Researcher: The target is bacterial cyclic pyranopterin monophosphate synthase.

Target sequence: MSGFTHFDAEGRAVMVDVSDKAETERTATAAATVRMQPETLRLILEGGVKKGDVLSVARLAGIMGAKRTPDLIPLCHPLALTSVKVDLRCDPERNAVDVTATCKLKGQTGVEMEALTAVTVAALTVYDMCKAVDRGMTITDVRLLHKAGGKSGVWDASGTQAGDSAASESNPGAA

Starting binder: MTDREKALEEVRRLREAGIKARFNEKKAPPGEPIYMYVRVYDDDGEPIPIRFPEEEEDRAARLLILANRDGLPVEVELR

Folding the sequences together gives this model.
């Protein structure tokens, strides 16, 4: 891959030109984690936070956030997403809410930024609704899990297309 | 106005604004609080239910505006 994709030969910022790419089914899944105190998570599970159902409101916020990605990320294409799914799962063992989002369209560009925006906005919404109880919550591990469609095919964080450094190591003890 | 009369008037106002709305009297016993249940549907038709108590009517109205802006269908039930 050449260097950065959002600059012309004079170094000016430009949107990526996709006019020659085939329209394909494009999908991406991202994740984020909101870490919190055990009492905060218990209140979410019991529905005790006064701003209503934290998980439902955060799910909706993530969907709305994905649809605003071109308003937030200046060089992202405006896209007509066909599906945005946001899931929030409480994990009492880790004292966390795990957020995932999957975005889909049929088009000429990938949707990884839309998925990343979705989980970020959903995580921010969990924070906003619970901050009176727990200002120390952290949003961590915002990342892409999976993308598919387009020229480059499938990518997974599990190593399907990722450059696994283990394959390039001749001696594992070189740490 | 009684709680029932307030709920029916709110349904009327929502319907005048083009929102599918109803009062579920069977689930709204007298003397109990009436909540506004807003169902926002995602792109695949799955509902996202959000409940608002009476004192949060302005927040429900804002959510309806935002859902309309994003083209997400909504239904409202008072009960």
């Amino acid at each position: 891959m050449s260097g950065f994709t959002h600059f012309d030969a004079e170094g000016r910022a430009v949107m990526v030109d996709v006019s020659d790419k085939a329209e394909t089914e494009r999908t991406a899944t991202a994740a984020a984690t909101v870490r919190m105190q055990p009492e905060t998570l218990r209140l979410i599970l019991e529905g005790g936070v006064k701003k209503g159902d934290v998980l439902s409101v955060a799910r909706l916020a993530g969907i709305m956030g994905a649809k605003r990605t071109p308003d937030l990320i200046p060089l992202c294409h405006p896209l007509a997403l066909t599906s945005v799914k946001v899931d929030l799962r409480c994990d009492p063992e880790r004292n966390a809410v795990d957020v995932t989002a999957t975005c889909k369209l049929k088009g000429q560009t990938g949707v990884e930024m839309e998925a990343l925006t979705a989980v970020t906005v959903a995580a921010l919404t969990v924070y906003d609704m619970c901050k009176a109880v727990d200002r120390g919550m952290t949003i961590t591990d915002v990342r892409l899990l999976h993308k598919a469609g387009g020229k480059s095919g499938v990518w997974d964080a599990s190593g399907t297309q990722a450059g696994d450094s283990a394959a390039s190591e001749s001696n594992p003890g070189a740490a | 106005m009684t709680d029932r009369e307030k709920a029916l008037e709110e349904v009327r106002r929502l319907r005048e604004a083009g929102i599918k709305a109803r009062f579920n009297e069977k689930k709204a016993p007298p003397g109990e609080p009436i909540y506004m249940y807003v169902r926002v549907y995602d792109d695949d038709g799955e509902p996202i239910p959000i409940r608002f108590p009476e004192e949060e009517e302005d927040r429900a109205a804002r959510l309806l505006i935002l859902a309309n802006r994003d083209g997400l269908p909504v239904e409202v039930e008072l009960r």

Modeller: Every structure and outcome discussed here is computed rather than measured.

Researcher: The first variant pairs V40L and P47A in the binder's strands. V40 rests against target L60, and P47's backbone hydrogen-bonds to target R59. What happens?

Modeller: The pair is predicted to be very harmful. No reliable binding arrangement emerges, and neither replacement can be blamed alone.

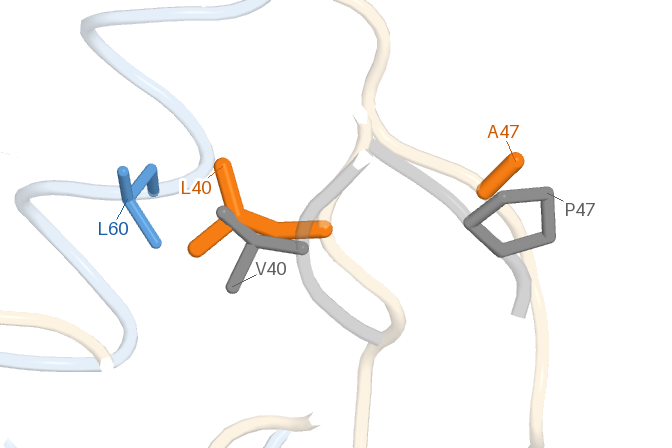
V40L and P47A with target L60, showing old side chains in gray, new ones in orange and target residues in blue. Each close-up shows one of several predicted models, with close polar atoms joined by dashes; the text goes by what most predictions agree on, which may be fewer bonds.

Researcher: What about E46N with L72F? Strand residue E46 grazes target R59 and K85, and loop residue L72 grazes target L60, I63 and K67.

Modeller: It scores far below the start. F72 lies against target I63, M64 and K67, but N46 holds no lasting contact, and binder D42 and D44 loosen their hold on target K85 and S83. Those polar losses may outweigh the added packing.

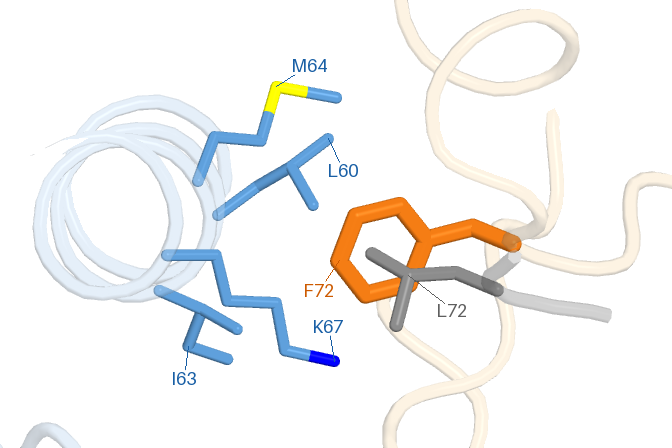
L72F with target L60, I63, M64 and K67.

Researcher: And I48V? This strand isoleucine sits against target S56, R59 and L60.

Modeller: It comes out far behind in the prediction. Valine misses target L60, and binder P49 loses its backbone hydrogen bond to target S56, though binder D70 gains contact with target K67. The shorter side chain probably seats the strand less well.

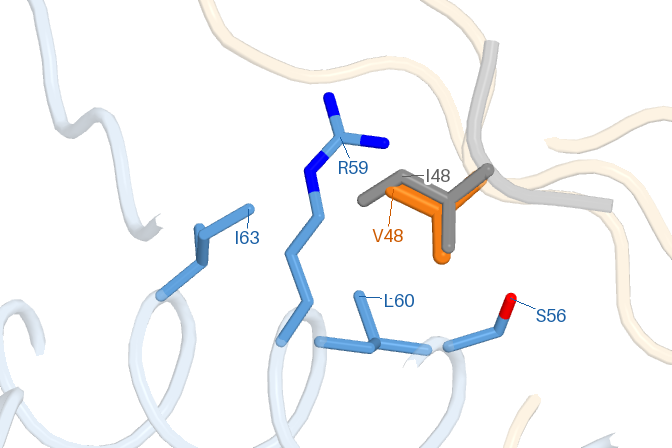
I48V with target S56, R59, L60 and I63.

Researcher: Does L72M alone, at that lightly touching loop position, change anything?

Modeller: It scores below the start. Methionine settles against target L60 and I63, so the contacts leave the decline unexplained.

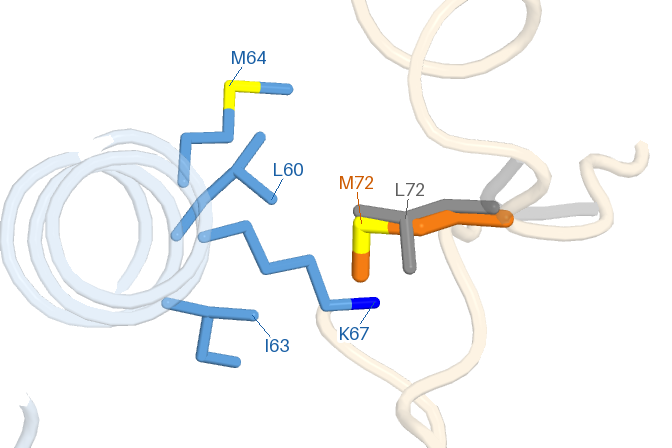
L72M with target L60, I63, M64 and K67.

Researcher: Strand residue D42 forms salt bridges with target R59 and K85. How does D42N fare?

Modeller: It is predicted to be severely harmful, leaving no trustworthy placement. Asparagine is similar in size but neutral, which suggests the negative charge matters.

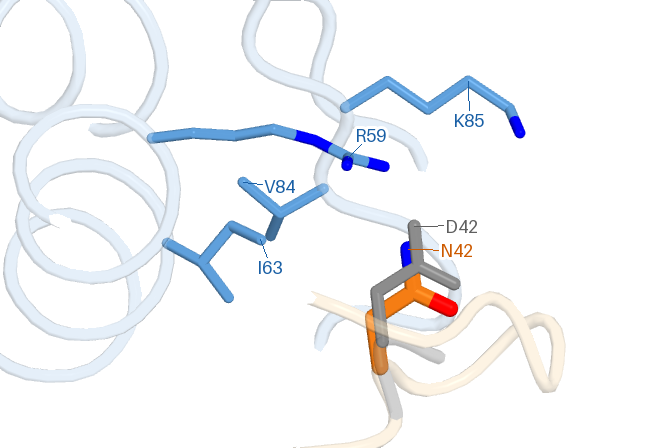
D42N with target R59, I63, V84 and K85.

Researcher: And D42V, at the same salt-bridging position?

Modeller: That also falls far behind, with no convincing complex predicted. Neither a polar nor a hydrophobic neutral residue seems able to stand in for the carboxylate.

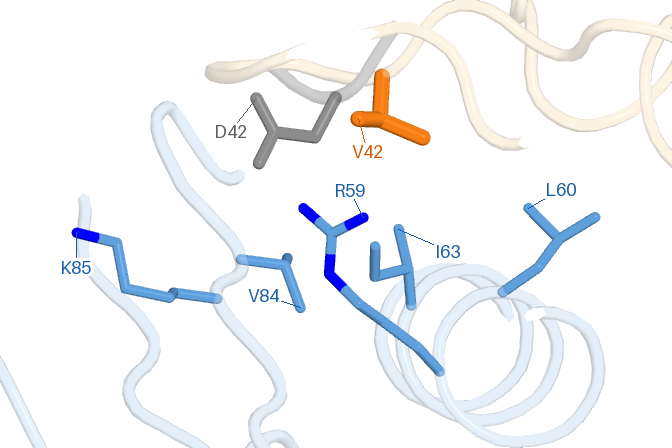
D42V with target R59, L60, I63, V84 and K85.

Researcher: What of E54A with E57F? Both glutamates lie in the binder's second helix, without sustained target contact.

Modeller: This variant scores above the start and becomes the current lead. Neither new residue engages the target. Elsewhere, binder F52 gains packing on target V57, and binder L63 and A67 on target M64, while binder I48 leaves target L60 and binder L66 eases off M64. The benefit may come from the helix settling differently, though the two replacements cannot be separated.

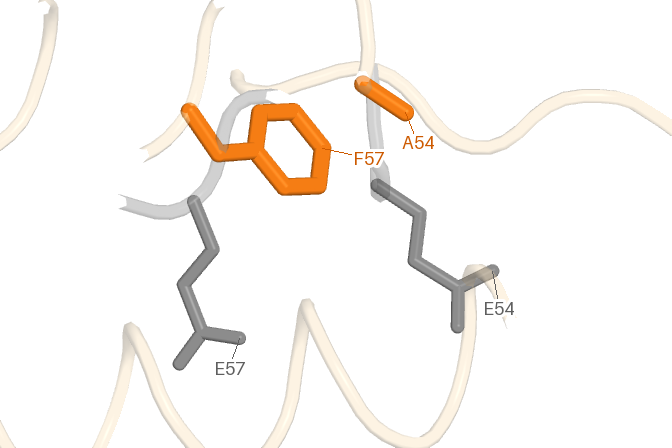
E54A and E57F, with no target residue close enough to draw.

Researcher: Next, on that lead, is I50K with E55D. Strand residue I50 touches target V57 and L60; helical E55 has no regular partner.

Modeller: The variant scores far below the current lead, with no dependable placement. A charge against that hydrophobic patch is a plausible cause, but E55D may contribute.

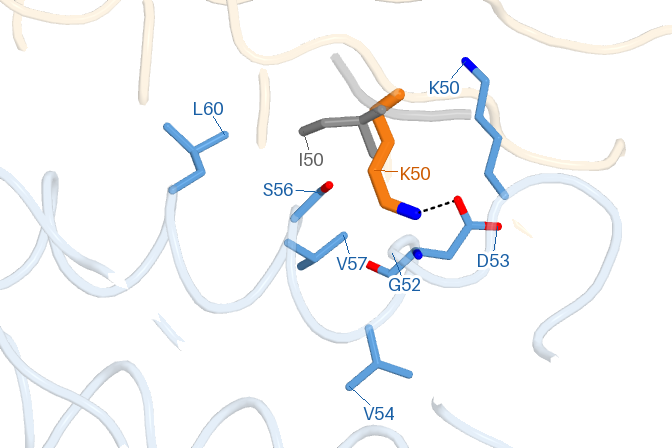
I50K with target residues including S56, V57 and L60.

Researcher: How about D43L with E56P? Loop residue D43 pairs with target K67 and leans on target T82 and S83. The binder's helical E56 makes no consistent contact.

Modeller: Together they are predicted to be harmful. L43 packs against target L81, T82 and S83 but cannot form the salt bridge, and P56 stays unengaged. Binder D70 gains a backbone hydrogen bond to target K67, while binder I48 loses target S56. The missing charge or proline's effect on the helix could be responsible.

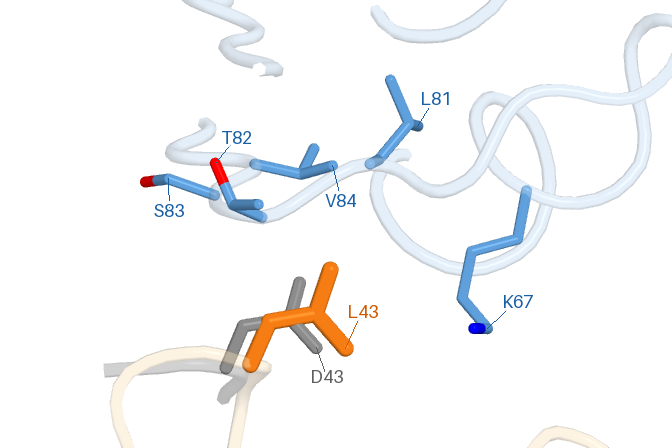
D43L with target K67, L81, T82, S83 and V84.

Researcher: And D44H? This loop aspartate hydrogen-bonds to target S83, and both touches and salt-bridges target K85.

Modeller: It comes out behind in the prediction. Histidine keeps the hydrogen bond but loses K85. Binder D42 also loses K85 and binder D43 loses target T82, although binder I48 regains target L60. The aspartate probably steadies the whole acidic turn.

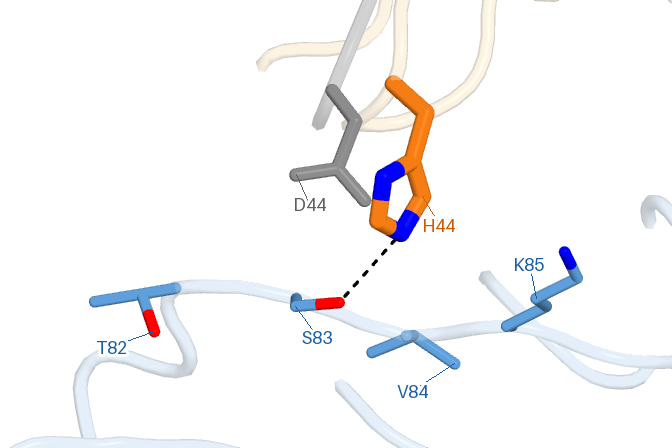
D44H with target T82, S83, V84 and K85.

Researcher: Consider I48E with L63F. I48 now contacts target S56 and R59, and helical L63 covers target L60 and M64.

Modeller: They score far below the current lead. F63 keeps both partners, but E48 holds none. Binder D42 and D43 lose their salt bridges to target K85 and K67, and the binder's R59 approaches the like-charged target K51. Lost strand packing may be the cause, though the bulkier ring could also shift the binder.

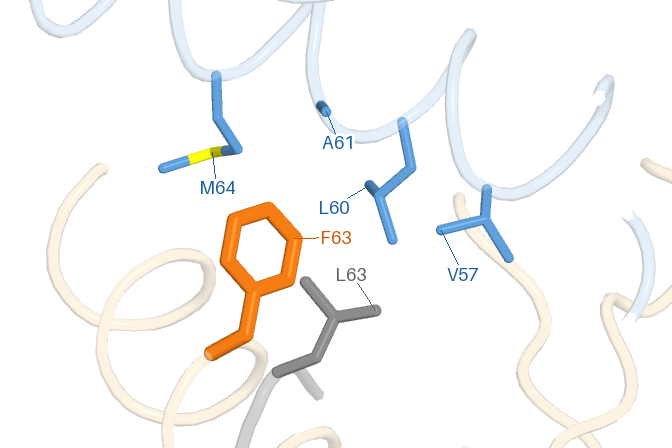
L63F with target V57, L60, A61 and M64.

Researcher: What do E55H and D70T do in the second helix? E55 has no stable contact, while D70 salt-bridges target R68.

Modeller: The prediction puts them far behind. H55 stays unengaged, and T70 rests on target M64 and K67. That packing may be a poor trade for the charge pair, but D70T is not isolated here.

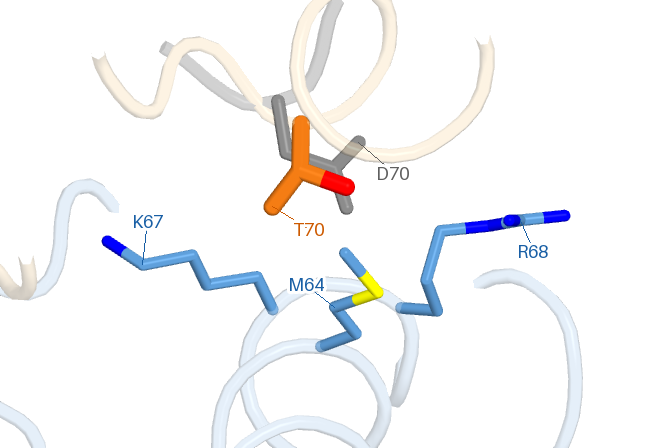
D70T with target M64, K67 and R68.

Researcher: And P47V? In the current lead, this strand proline only brushes target R59.

Modeller: It is predicted to be helpful and is carried forward as the current lead. Valine also just brushes R59, but neighbouring binder E46 gains a salt bridge with target K85. Valine suits strands and may position that glutamate better.

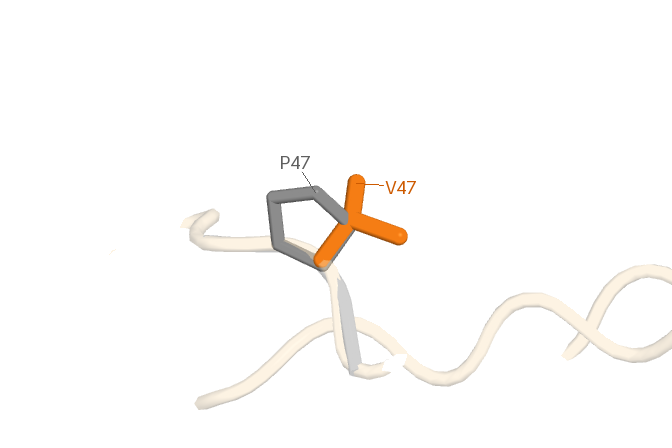
P47V, with no target residue near enough to draw.

Researcher: What about A67V, where the helical alanine sits against target M64?

Modeller: It scores far below the current lead. Valine reaches both target L60 and M64, but binder L72 loses target I63. A branched side chain may crowd this spot, and it suits a helix less well.

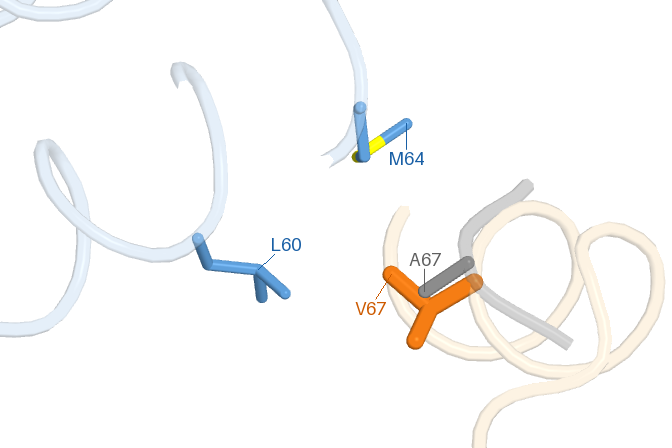
A67V with target L60 and M64.

Researcher: How does D44P fare, replacing the loop aspartate that holds target S83 and K85?

Modeller: It is predicted to be very harmful. Proline touches K85 but makes neither the hydrogen bond nor the salt bridge. As with histidine, binder D42 loses K85 and binder D43 loses target T82, again suggesting that the turn depends on this aspartate.

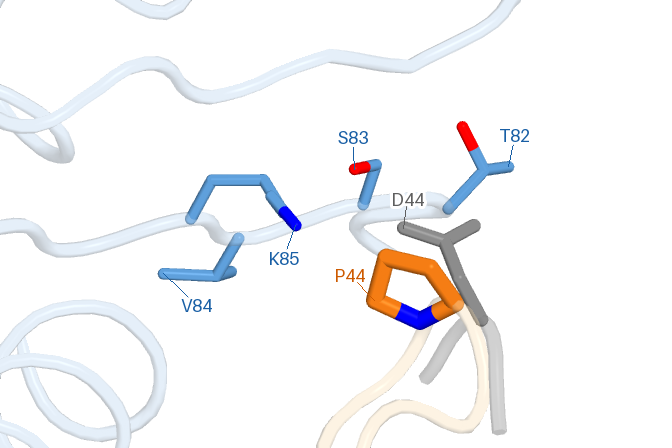
D44P with target T82, S83, V84 and K85.

Researcher: And E56K with L63R? In the binder's helix, E56 now touches target K51, and L63 covers target L60 and M64.

Modeller: The pair lands far behind in the prediction. K56 loses its contact and R63 only skims M64. Repulsion from the target lysine and lost hydrophobic packing are both plausible causes.

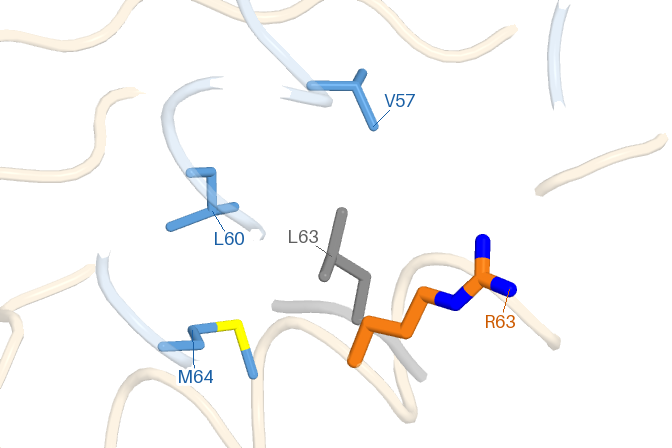
L63R with target V57, L60 and M64.

Researcher: What about L66I? This helical leucine lightly touches target M64 and R68.

Modeller: It scores below the current lead. Isoleucine packs against M64, so the contacts offer no clear explanation.

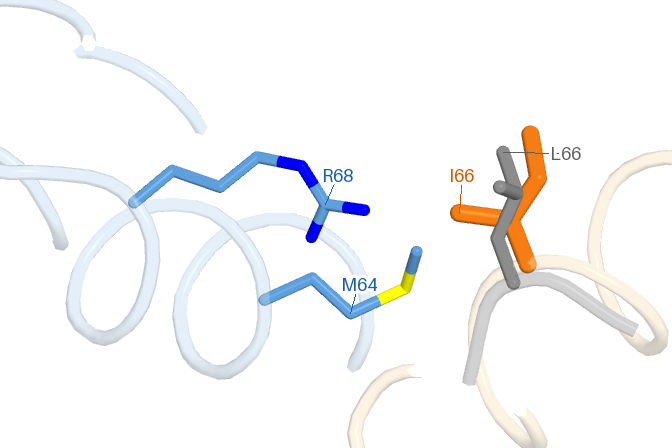
L66I with target M64 and R68.

Researcher: Which design is best overall?

Modeller: The one carrying E54A, E57F and P47V. It scores far above the start, with a confidently predicted interface.

Final binder: MTDREKALEEVRRLREAGIKARFNEKKAPPGEPIYMYVRVYDDDGEVIPIRFPAEEFDRAARLLILANRDGLPVEVELR

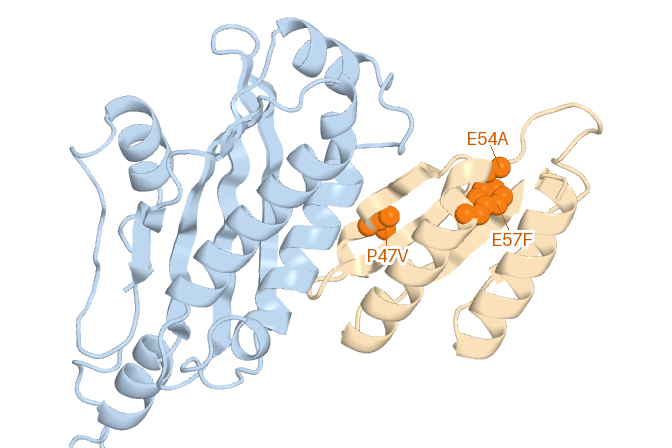
The final complex, with the target pale blue, the binder pale orange and side chains changed from the start as orange spheres.

Researcher: What does this target want from a binder?

Modeller: The predictions favor acidic residues around a closely fitted hydrophobic centre. Binder D42, D44 and E46 pair with target K85, E46 also with target R59, D43 with target K67, and D70 with target R68. Single replacements support the aspartates at 42 and 44 most directly.

In the centre, binder V40 and L63 cover target L60, and L63 and a small A67 meet target M64. Binder I48 and I50 rest on target S56, which also hydrogen-bonds to P49's backbone, while binder F52 and L72 meet target V57 and I63. Away from direct packing, valine at binder position 47 and the A54–F57 pair are favored.

The predictions argue against neutralizing the acidic turn, shortening I48 or enlarging A67, and, less conclusively, against charges at binder positions 48, 50 and 63. Extra contact alone is a poor guide: replacements at 66, 67 and 72 add packing and still score below their leads.